The target is a bacterial DUF4440 domain-containing protein.

Target sequence: MGSEHLSMLEEQLRRAMIDSDLSTLDQLLADDLIFTNHLGQVMSKQDDLEAHRTGFVNIHSIVQSVQITRSQEEMAIVSVHSHICGEFGGMPSDVSLRFTRIWQRRNHQQWQVVAAHSTLVQEI

Starting minibinder: MKELEAPEEVVEELIEAARSGEPKPIVYRSPELDKELVALPAKGMPGFLVVYLKLADDRPDPDAVAYVALPPPKGGKYKALIPEENYEKLKRSR

Folding the sequences together gives this model.
């Protein structure tokens, strides 16, 4: 996978989260997604889709920086700093997380996130 | 949203419980509400620990959801917040 293609996938995901675009999220997230959140809890794709569907998650912005990538023909690994502002259950949030995401080619030209892990990043 | 007093020791215990695959409820005294609360962590959201502060028939009460912002501010204490309707319902419960 070329770096432009990976950047496009990451931007599609970022935008879909801000827009709560369920169709795009469903396309970009693997049905067997393993997501470990900032508390070490294991979350599913359906947990994420339900939060967006109900409006419990309402993200206003995601600003990404300090991106590290490793790409192969069939998979890519991204590590990215994400500054997220939004509302969760009506609760204002302003948080920084570092995400590791594993993208995998599922069929010809379709790429999905199959694993993700997030960690709180504290400013010094 | 209304700020809720959250003893630091209780918050740290809830964070540790949230990391468990089968968290157990934590009972603590809320001086602000003048009652004992039964707290159970839920699946977290970005930047938050999510907690139910009451059980109904040993199940999480959806009207008793509160949030703890993570990480705490540098040099500060944990900030806990609760929707005002949940706070009022919690105040009126037995």
């Amino acid at each position: 996978m070329g770096s432009e293609h990976l950047s496009m996938l990451e931007e599609q995901l970022r935008r879909a989260m801000i827009d709560s675009d369920l169709s795009t999220l469903d396309q970009l997230l693997a049905d067997d997604l393993i997501f470990t959140n900032h508390l070490g809890q294991v979350m599913s794709k359906q947990d994420d889709l339900e939060a967006h569907r109900t409006g419990f998650v309402n993200i206003h912005s995601i600003v990404q920086s300090v991106q590290i990538t490793r790409s192969q023909e069939e998979m890519a690994i991204v590590s990215v700093h994400s500054h997220i502002c939004g509302e969760f259950g009506g609760m204002p949030s302003d948080v920084s997380l570092r995400f590791t995401r594993i993208w995998q080619r599922r069929n010809h030209q379709q790429w999905q996130v199959v694993a993700a892990h997030s960690t709180l990043v504290q400013e010094i | 949203m209304k700020e809720l007093e959250a003893p630091e020791e209780v918050v740290e215990e809830l964070i540790e419980a949230a990391r468990s695959g089968e968290p157990k409820p934590i009972v603590y005294r809320s001086p602000e509400l003048d009652k004992e609360l039964v707290a159970l962590p839920a699946k977290g959201m970005p930047g938050f620990l999510v907690v139910y502060l009451k059980l109904a028939d040993d199940r999480p009460d959806p009207d008793a959801v509160a949030y703890v912002a993570l990480p705490p501010p540098k040099g500060g204490k944990y900030k806990a917040l609760i929707p005002e309707e949940n706070y009022e319902k919690l105040k009126r419960s037995r």

None of these binders has been made or tested, and every structure and binding effect is a prediction.

## Trial 1

Is the I15->K + F48->N + L70->Y variant a poorer binder than the parent, the best design so far?

Result: Yes, it is predicted to be poorer, and the parent stays.

In the starting binder, helix residue I15 grazes target L39, loop residue L70 rests against it, and strand residue F48 lies over target M91, P92 and S93. The variant cannot be placed reliably. Making these hydrophobic positions more polar may be the cause.

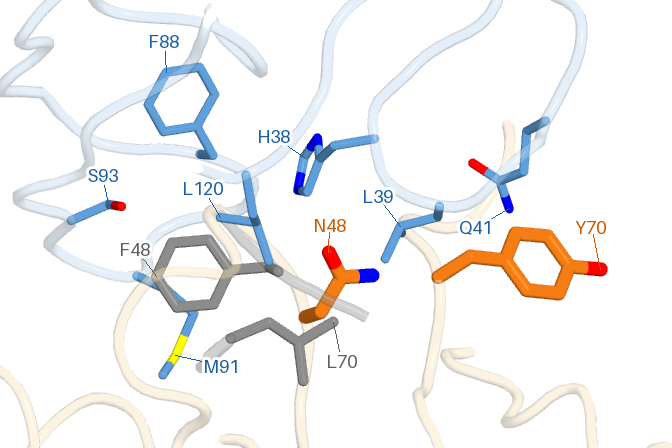
F48->N + L70->Y near target H38, L39, M91 and S93, with old side chains gray, new ones orange and target residues blue. Here and below, any dashes link polar atoms that lie close in one sampled model; the text goes by what most predictions agree on, which may be fewer bonds.

## Trial 2

Does P46->T + Y67->W help or harm binding?

Result: It harms predicted binding and is dropped.

The binder's loop residue P46 touches target F88, while Y67, on a strand, meets target F56 and M91. The variant's placement is uncertain, so contacts cannot show whether the polar threonine or the larger ring is responsible.

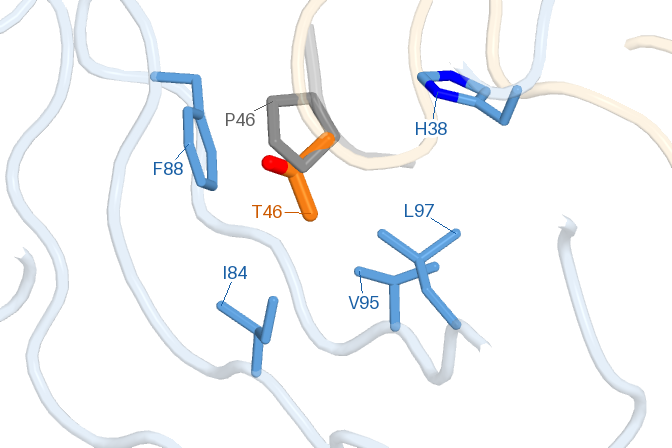
P46->T near target I84, F88, V95 and L97.

## Trial 3

Would you classify A42->G + M45->W as affinity-enhancing, affinity-reducing or neutral?

Result: Strongly affinity-enhancing in the prediction. Both substitutions enter the parent.

Both sit on the binder's second strand. G42 keeps alanine's backbone hydrogen bond to target Q41. W45 retains methionine's contacts with target F56 and F88 and also reaches target M43, A51 and V57, while binder G44 gains a backbone bond to target N37. The broad indole ring plausibly covers this hydrophobic patch better, though glycine may contribute too.

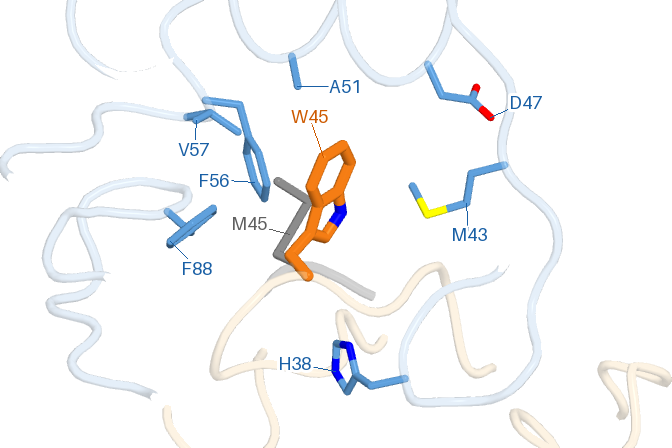
M45->W among target M43, A51, F56, V57 and F88.

## Trial 4

Is the effect of G47->N + F48->T + L49->Y on affinity positive, negative or null?

Result: The computed effect is strongly negative, so the parent stands.

Binder G47 is a loop residue skimming target S93 and V95. On the following strand, F48 contacts target F88, M91, P92 and S93, and L49 meets target L39. No dependable arrangement emerges for the variant. As in trial 1, a small polar residue replaces the F48 ring, suggesting without proving that the ring matters.

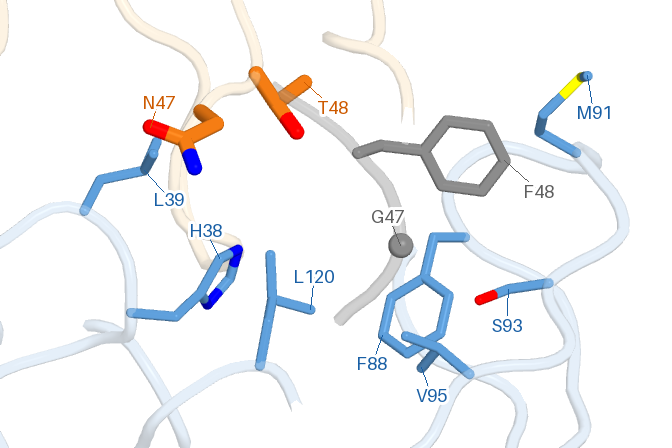
F48->T + G47->N laid onto the parent's pose, near target F88, M91, S93 and V95.

## Trial 5

Does G42->I + P71->I improve recognition of the target?

Result: No, predicted recognition worsens sharply, and neither is kept.

Binder G42 bonds to target Q41 through its backbone, and loop residue P71 leans on target L120. The modelled complex becomes unreliable. Branched isoleucine might crowd position 42 or reshape the loop at 71.

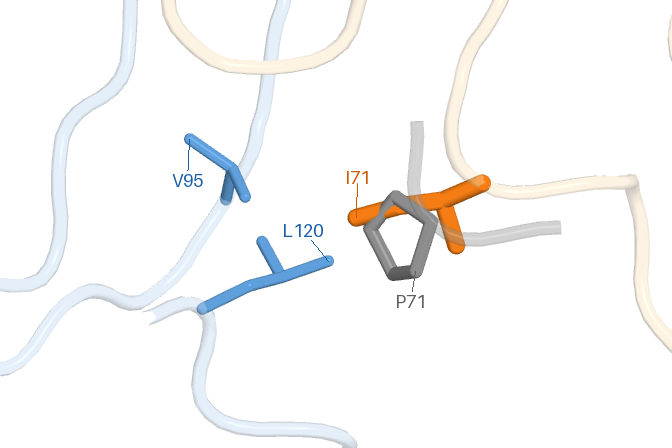
P71->I beside target V95 and L120.

## Trial 6

You need a binder at least as good as the parent. Does A18->G + G47->A clear that bar?

Result: No, it is predicted to fall far short and is set aside.

The binder's helix residue A18 only brushes target L39 and Q41, and G47 is similarly peripheral, yet the variant finds no convincing placement. These light contacts do not explain the loss. Glycine may weaken the helix, or the loop may need glycine's flexibility.

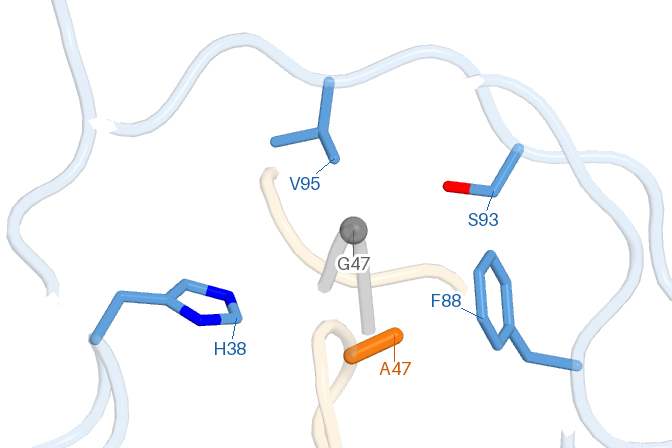
G47->A near target H38, F88, S93 and V95.

## Trial 7

Is the R19->Q + P46->Y + L70->F variant a poorer binder than the parent?

Result: No, it is predicted to be better, and all three substitutions carry forward.

Binder P46 touches target F88 and L97, whereas Y46 extends among target M17, V57, I59, I84 and F88, a hydrophobic pocket that seems suited to a large ring. F70 keeps leucine's contact with target L39 and adds H38 and L120. On the helix, Q19 replaces arginine's contact with L39 by a hydrogen bond to its backbone.

Binder W45 loses target F88 and its backbone bond to H38, but binder F48 and Y67 gain bonds to target H38 and G89, respectively. The credit cannot be divided among the substitutions.

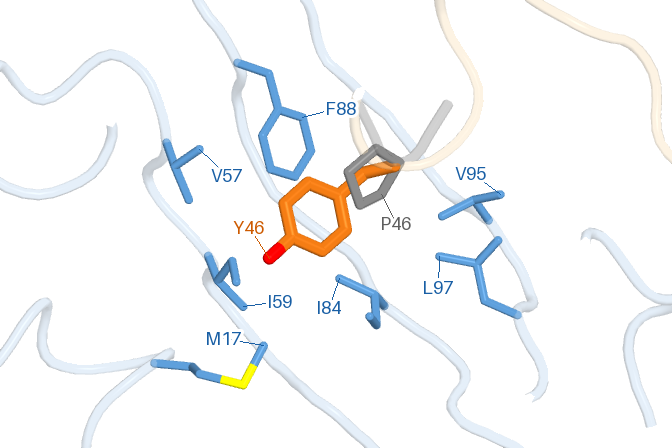
P46->Y among target M17, V57, I59, I84 and F88.

## Trial 8

Does G47->K + P72->R + K74->R help or harm binding?

Result: It harms modelled binding, leaving the parent unchanged.

Unlike glycine, binder K47 hydrogen-bonds to the backbone of target D94. However, neighboring Y46 loses target I59 and its backbone bond to S93, despite finding other contacts. Binder P72 and K74 skim target Q122, while the arginines hold no lasting contact. The new bond may come at the cost of a well-seated loop.

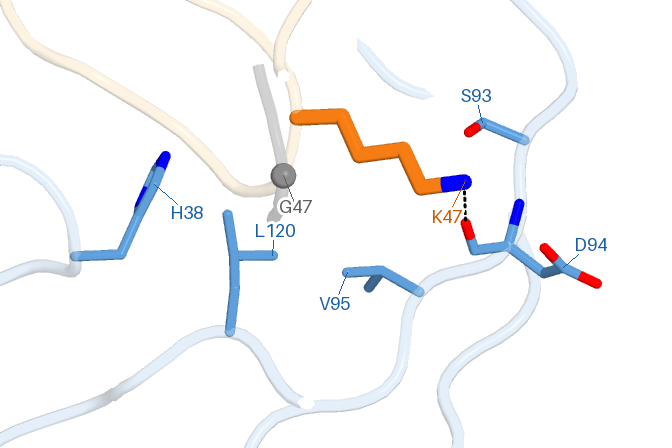
G47->K near target H38, S93, D94 and V95.

## Trial 9

Is Q19->T + F48->Y + L81->M affinity-enhancing, affinity-reducing or neutral?

Result: It is expected to reduce affinity and is discarded.

Binder T19 touches target L39 without glutamine's hydrogen bond. Y48 bonds to the backbone of target P92 but gives up phenylalanine's contact with target F88 and backbone bond to H38. Strand residue M81 meets target M91 just as leucine does. The added hydroxyl may draw the ring at 48 from a better position.

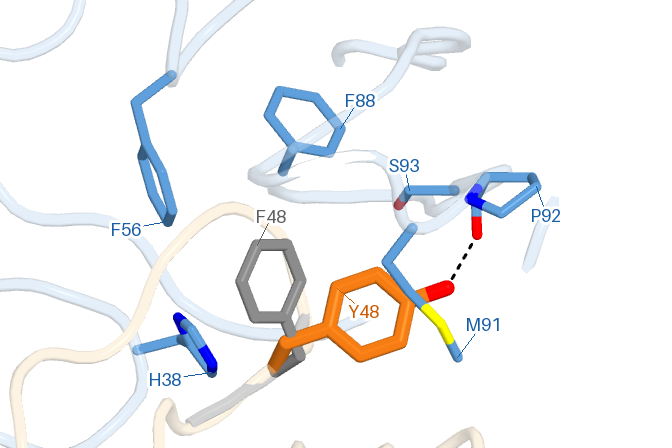
F48->Y near target H38, F88, M91, P92 and S93.

## Trial 10

Is the effect of A18->W + L49->F on affinity positive, negative or null?

Result: Strongly negative by prediction, so the parent remains.

Binder W18 presses against target Q41 but loses alanine's backbone bond to it. F49 reaches only target L39, as leucine does. Meanwhile binder Y46 loses target V57 and P73 loses L120, although other contacts form. The extra bulk seems to shift the interface unfavorably.

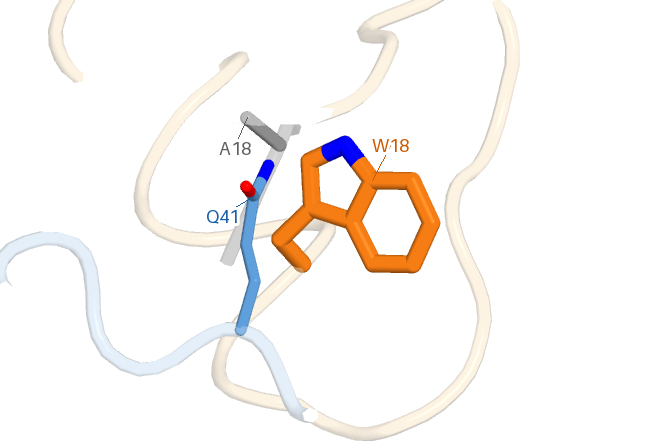
A18->W beside target Q41.

## Trial 11

Does Q19->M + G44->E improve recognition of the target?

Result: Yes, predicted recognition improves, and both join the parent.

Binder G44 offers only backbone bonds to target N37 and Q41. E44 keeps these, lies along target N37, H38 and L39, and hydrogen-bonds to the H38 backbone. M19 trades glutamine's bond for a hydrophobic contact with L39. Binder K43 gains contacts with target Q41 and V42, while F48 loses its H38 bond and L49 loses L39. Glutamate plausibly suits this spot by combining a flexible stem with a hydrogen-bond acceptor, though its effect is not separated from methionine's.

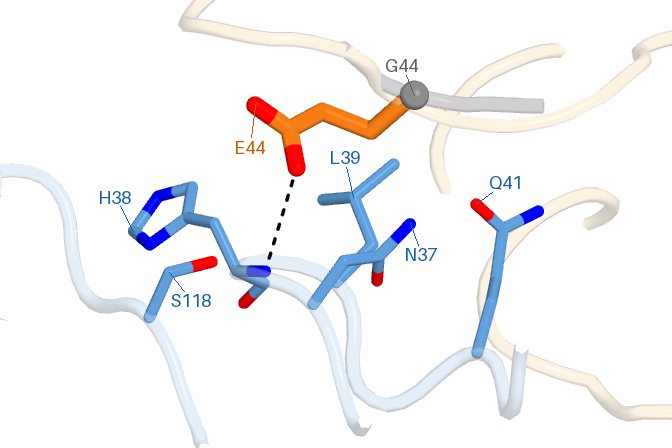
G44->E beside target N37, H38, L39 and Q41.

## Trial 12

Does E44->Y + K74->A + L81->I at least match the parent?

Result: No, it falls well short in the prediction and is dropped.

Binder Y44 still touches target H38 and L39 but lacks glutamate's bonds to N37 and H38. A74 gives up lysine's hold on target Q122, while I81 preserves the contact with M91. Binder Y46 also loses target V57 and I59, so the damage appears to spread into the pocket.

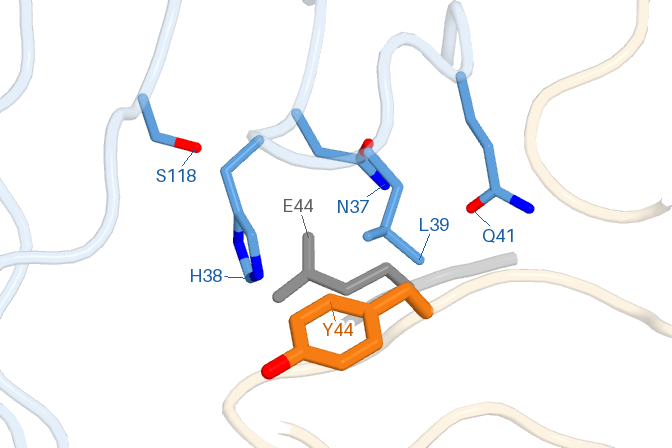
E44->Y near target N37, H38, L39 and Q41.

## Trial 13

Is the E44->L + Y67->H variant a poorer binder than the parent?

Result: Yes, it is predicted to be much poorer, and the parent stays.

Binder L44 keeps glutamate's other contacts, but its nonpolar side chain cannot bond to the backbone of target H38. The shorter H67 still meets target F56 and M91 but loses tyrosine's bond to G89. Either missing bond could matter.

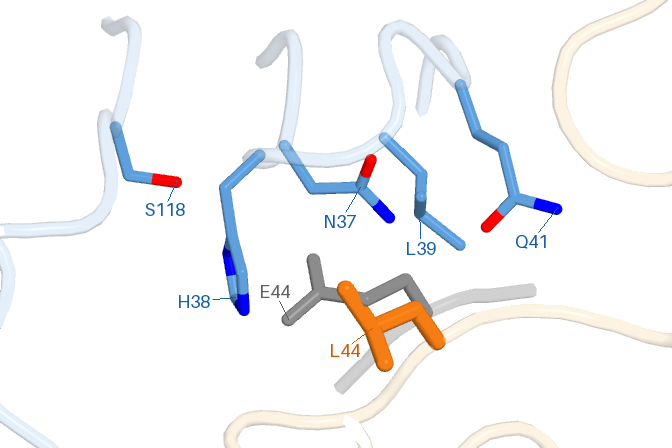
E44->L beside target N37, H38, L39 and Q41.

## Trial 14

Does E44->L + P73->N help or harm binding?

Result: It greatly harms predicted binding, and neither is retained.

Binder L44 again lacks the bond to target H38, and here loses the backbone bond to N37 too. Loop residue P73 rests on target L120, V121 and Q122, whereas N73 merely grazes Q122 and E123. A second loss with leucine casts suspicion on it, but each time another substitution also removes contacts.

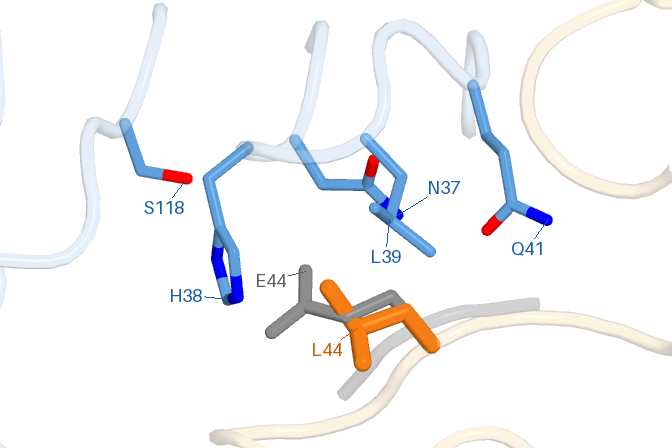
E44->L near target N37, H38, L39 and S118.

## Trial 15

Would you call M19->R + E44->G affinity-enhancing, affinity-reducing or neutral?

Result: Affinity-reducing, as computed, so the parent holds.

Both positions revert to their starting residues. Binder R19 bonds to the backbone of target L39 in place of methionine's hydrophobic contact. G44 keeps the backbone bonds to target N37 and Q41 but loses all that glutamate's side chain provides. The surrounding contacts largely revert too, supporting the value of M19 and E44 as a pair.

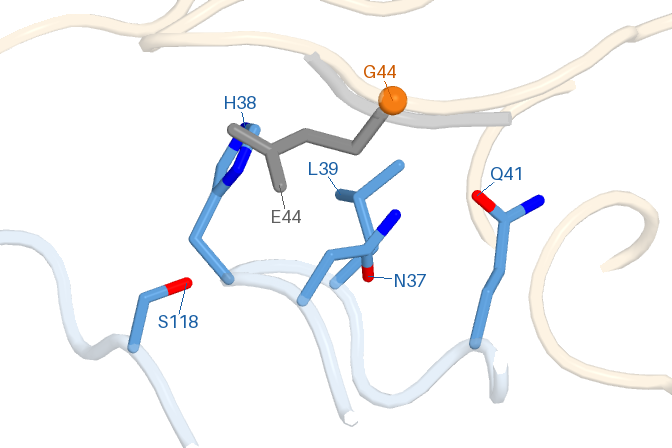
E44->G beside target N37, H38, L39 and Q41.

## Trial 16

Is the effect of A18->L + K43->R on affinity positive, negative or null?

Result: The predicted effect is strongly negative, and the variant is set aside.

In the parent, binder A18 bonds to target Q41, while strand residue K43 lies against target Q41 and M43 and bonds to the V42 backbone. The variant's position is unresolved. Arginine preserves the charge, so size or shape at either site is a likelier cause.

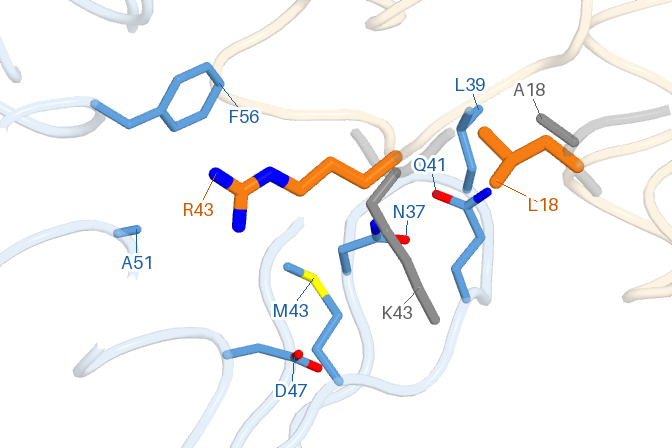
K43->R + A18->L laid onto the parent's pose, near target L39, Q41, M43 and D47.

## What the target wants

The best design comes from trial 11 and carries R19->M + A42->G + G44->E + M45->W + P46->Y + L70->F. It is predicted to bind far better than the start, with a confidently modelled interface.

Final sequence: MKELEAPEEVVEELIEAAMSGEPKPIVYRSPELDKELVALPGKEWYGFLVVYLKLADDRPDPDAVAYVAFPPPKGGKYKALIPEENYEKLKRSR

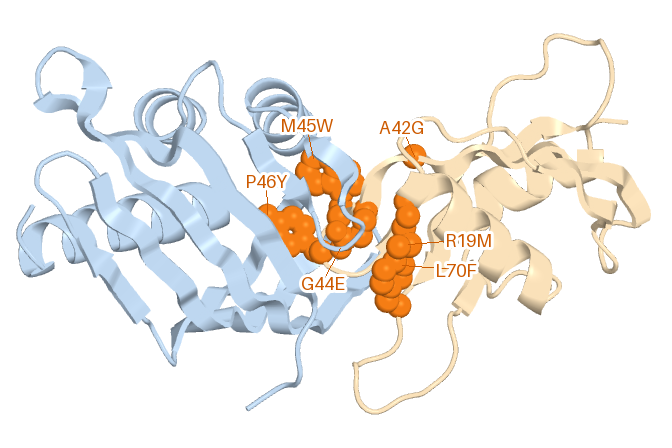
The final complex, with the target pale blue, the binder pale orange and side chains that differ from the start as orange spheres.

The predictions favor a binder strand at 42 to 44 whose backbone bonds to target N37 and Q41, with glycine at 42, lysine at 43 and glutamate at 44 reaching the target's H38 backbone. Large aromatics follow: W45 over target M43, A51, F56 and V57, and Y46 among target V57, I59, I84, F88 and L97.

Around this core, they favor binder F48 and Y67 against target F56 and M91, with the tyrosine bonding to G89. Hydrophobic M19 and F70 cover target L39, while binder P73 and K74 hold the target's L120 to Q122 stretch.

The predictions disfavor replacing binder A18 or G47, small polar residues or tyrosine at 48, and leucine or tyrosine at 44. Because every trial combines substitutions, these preferences are inferred from groups of changes.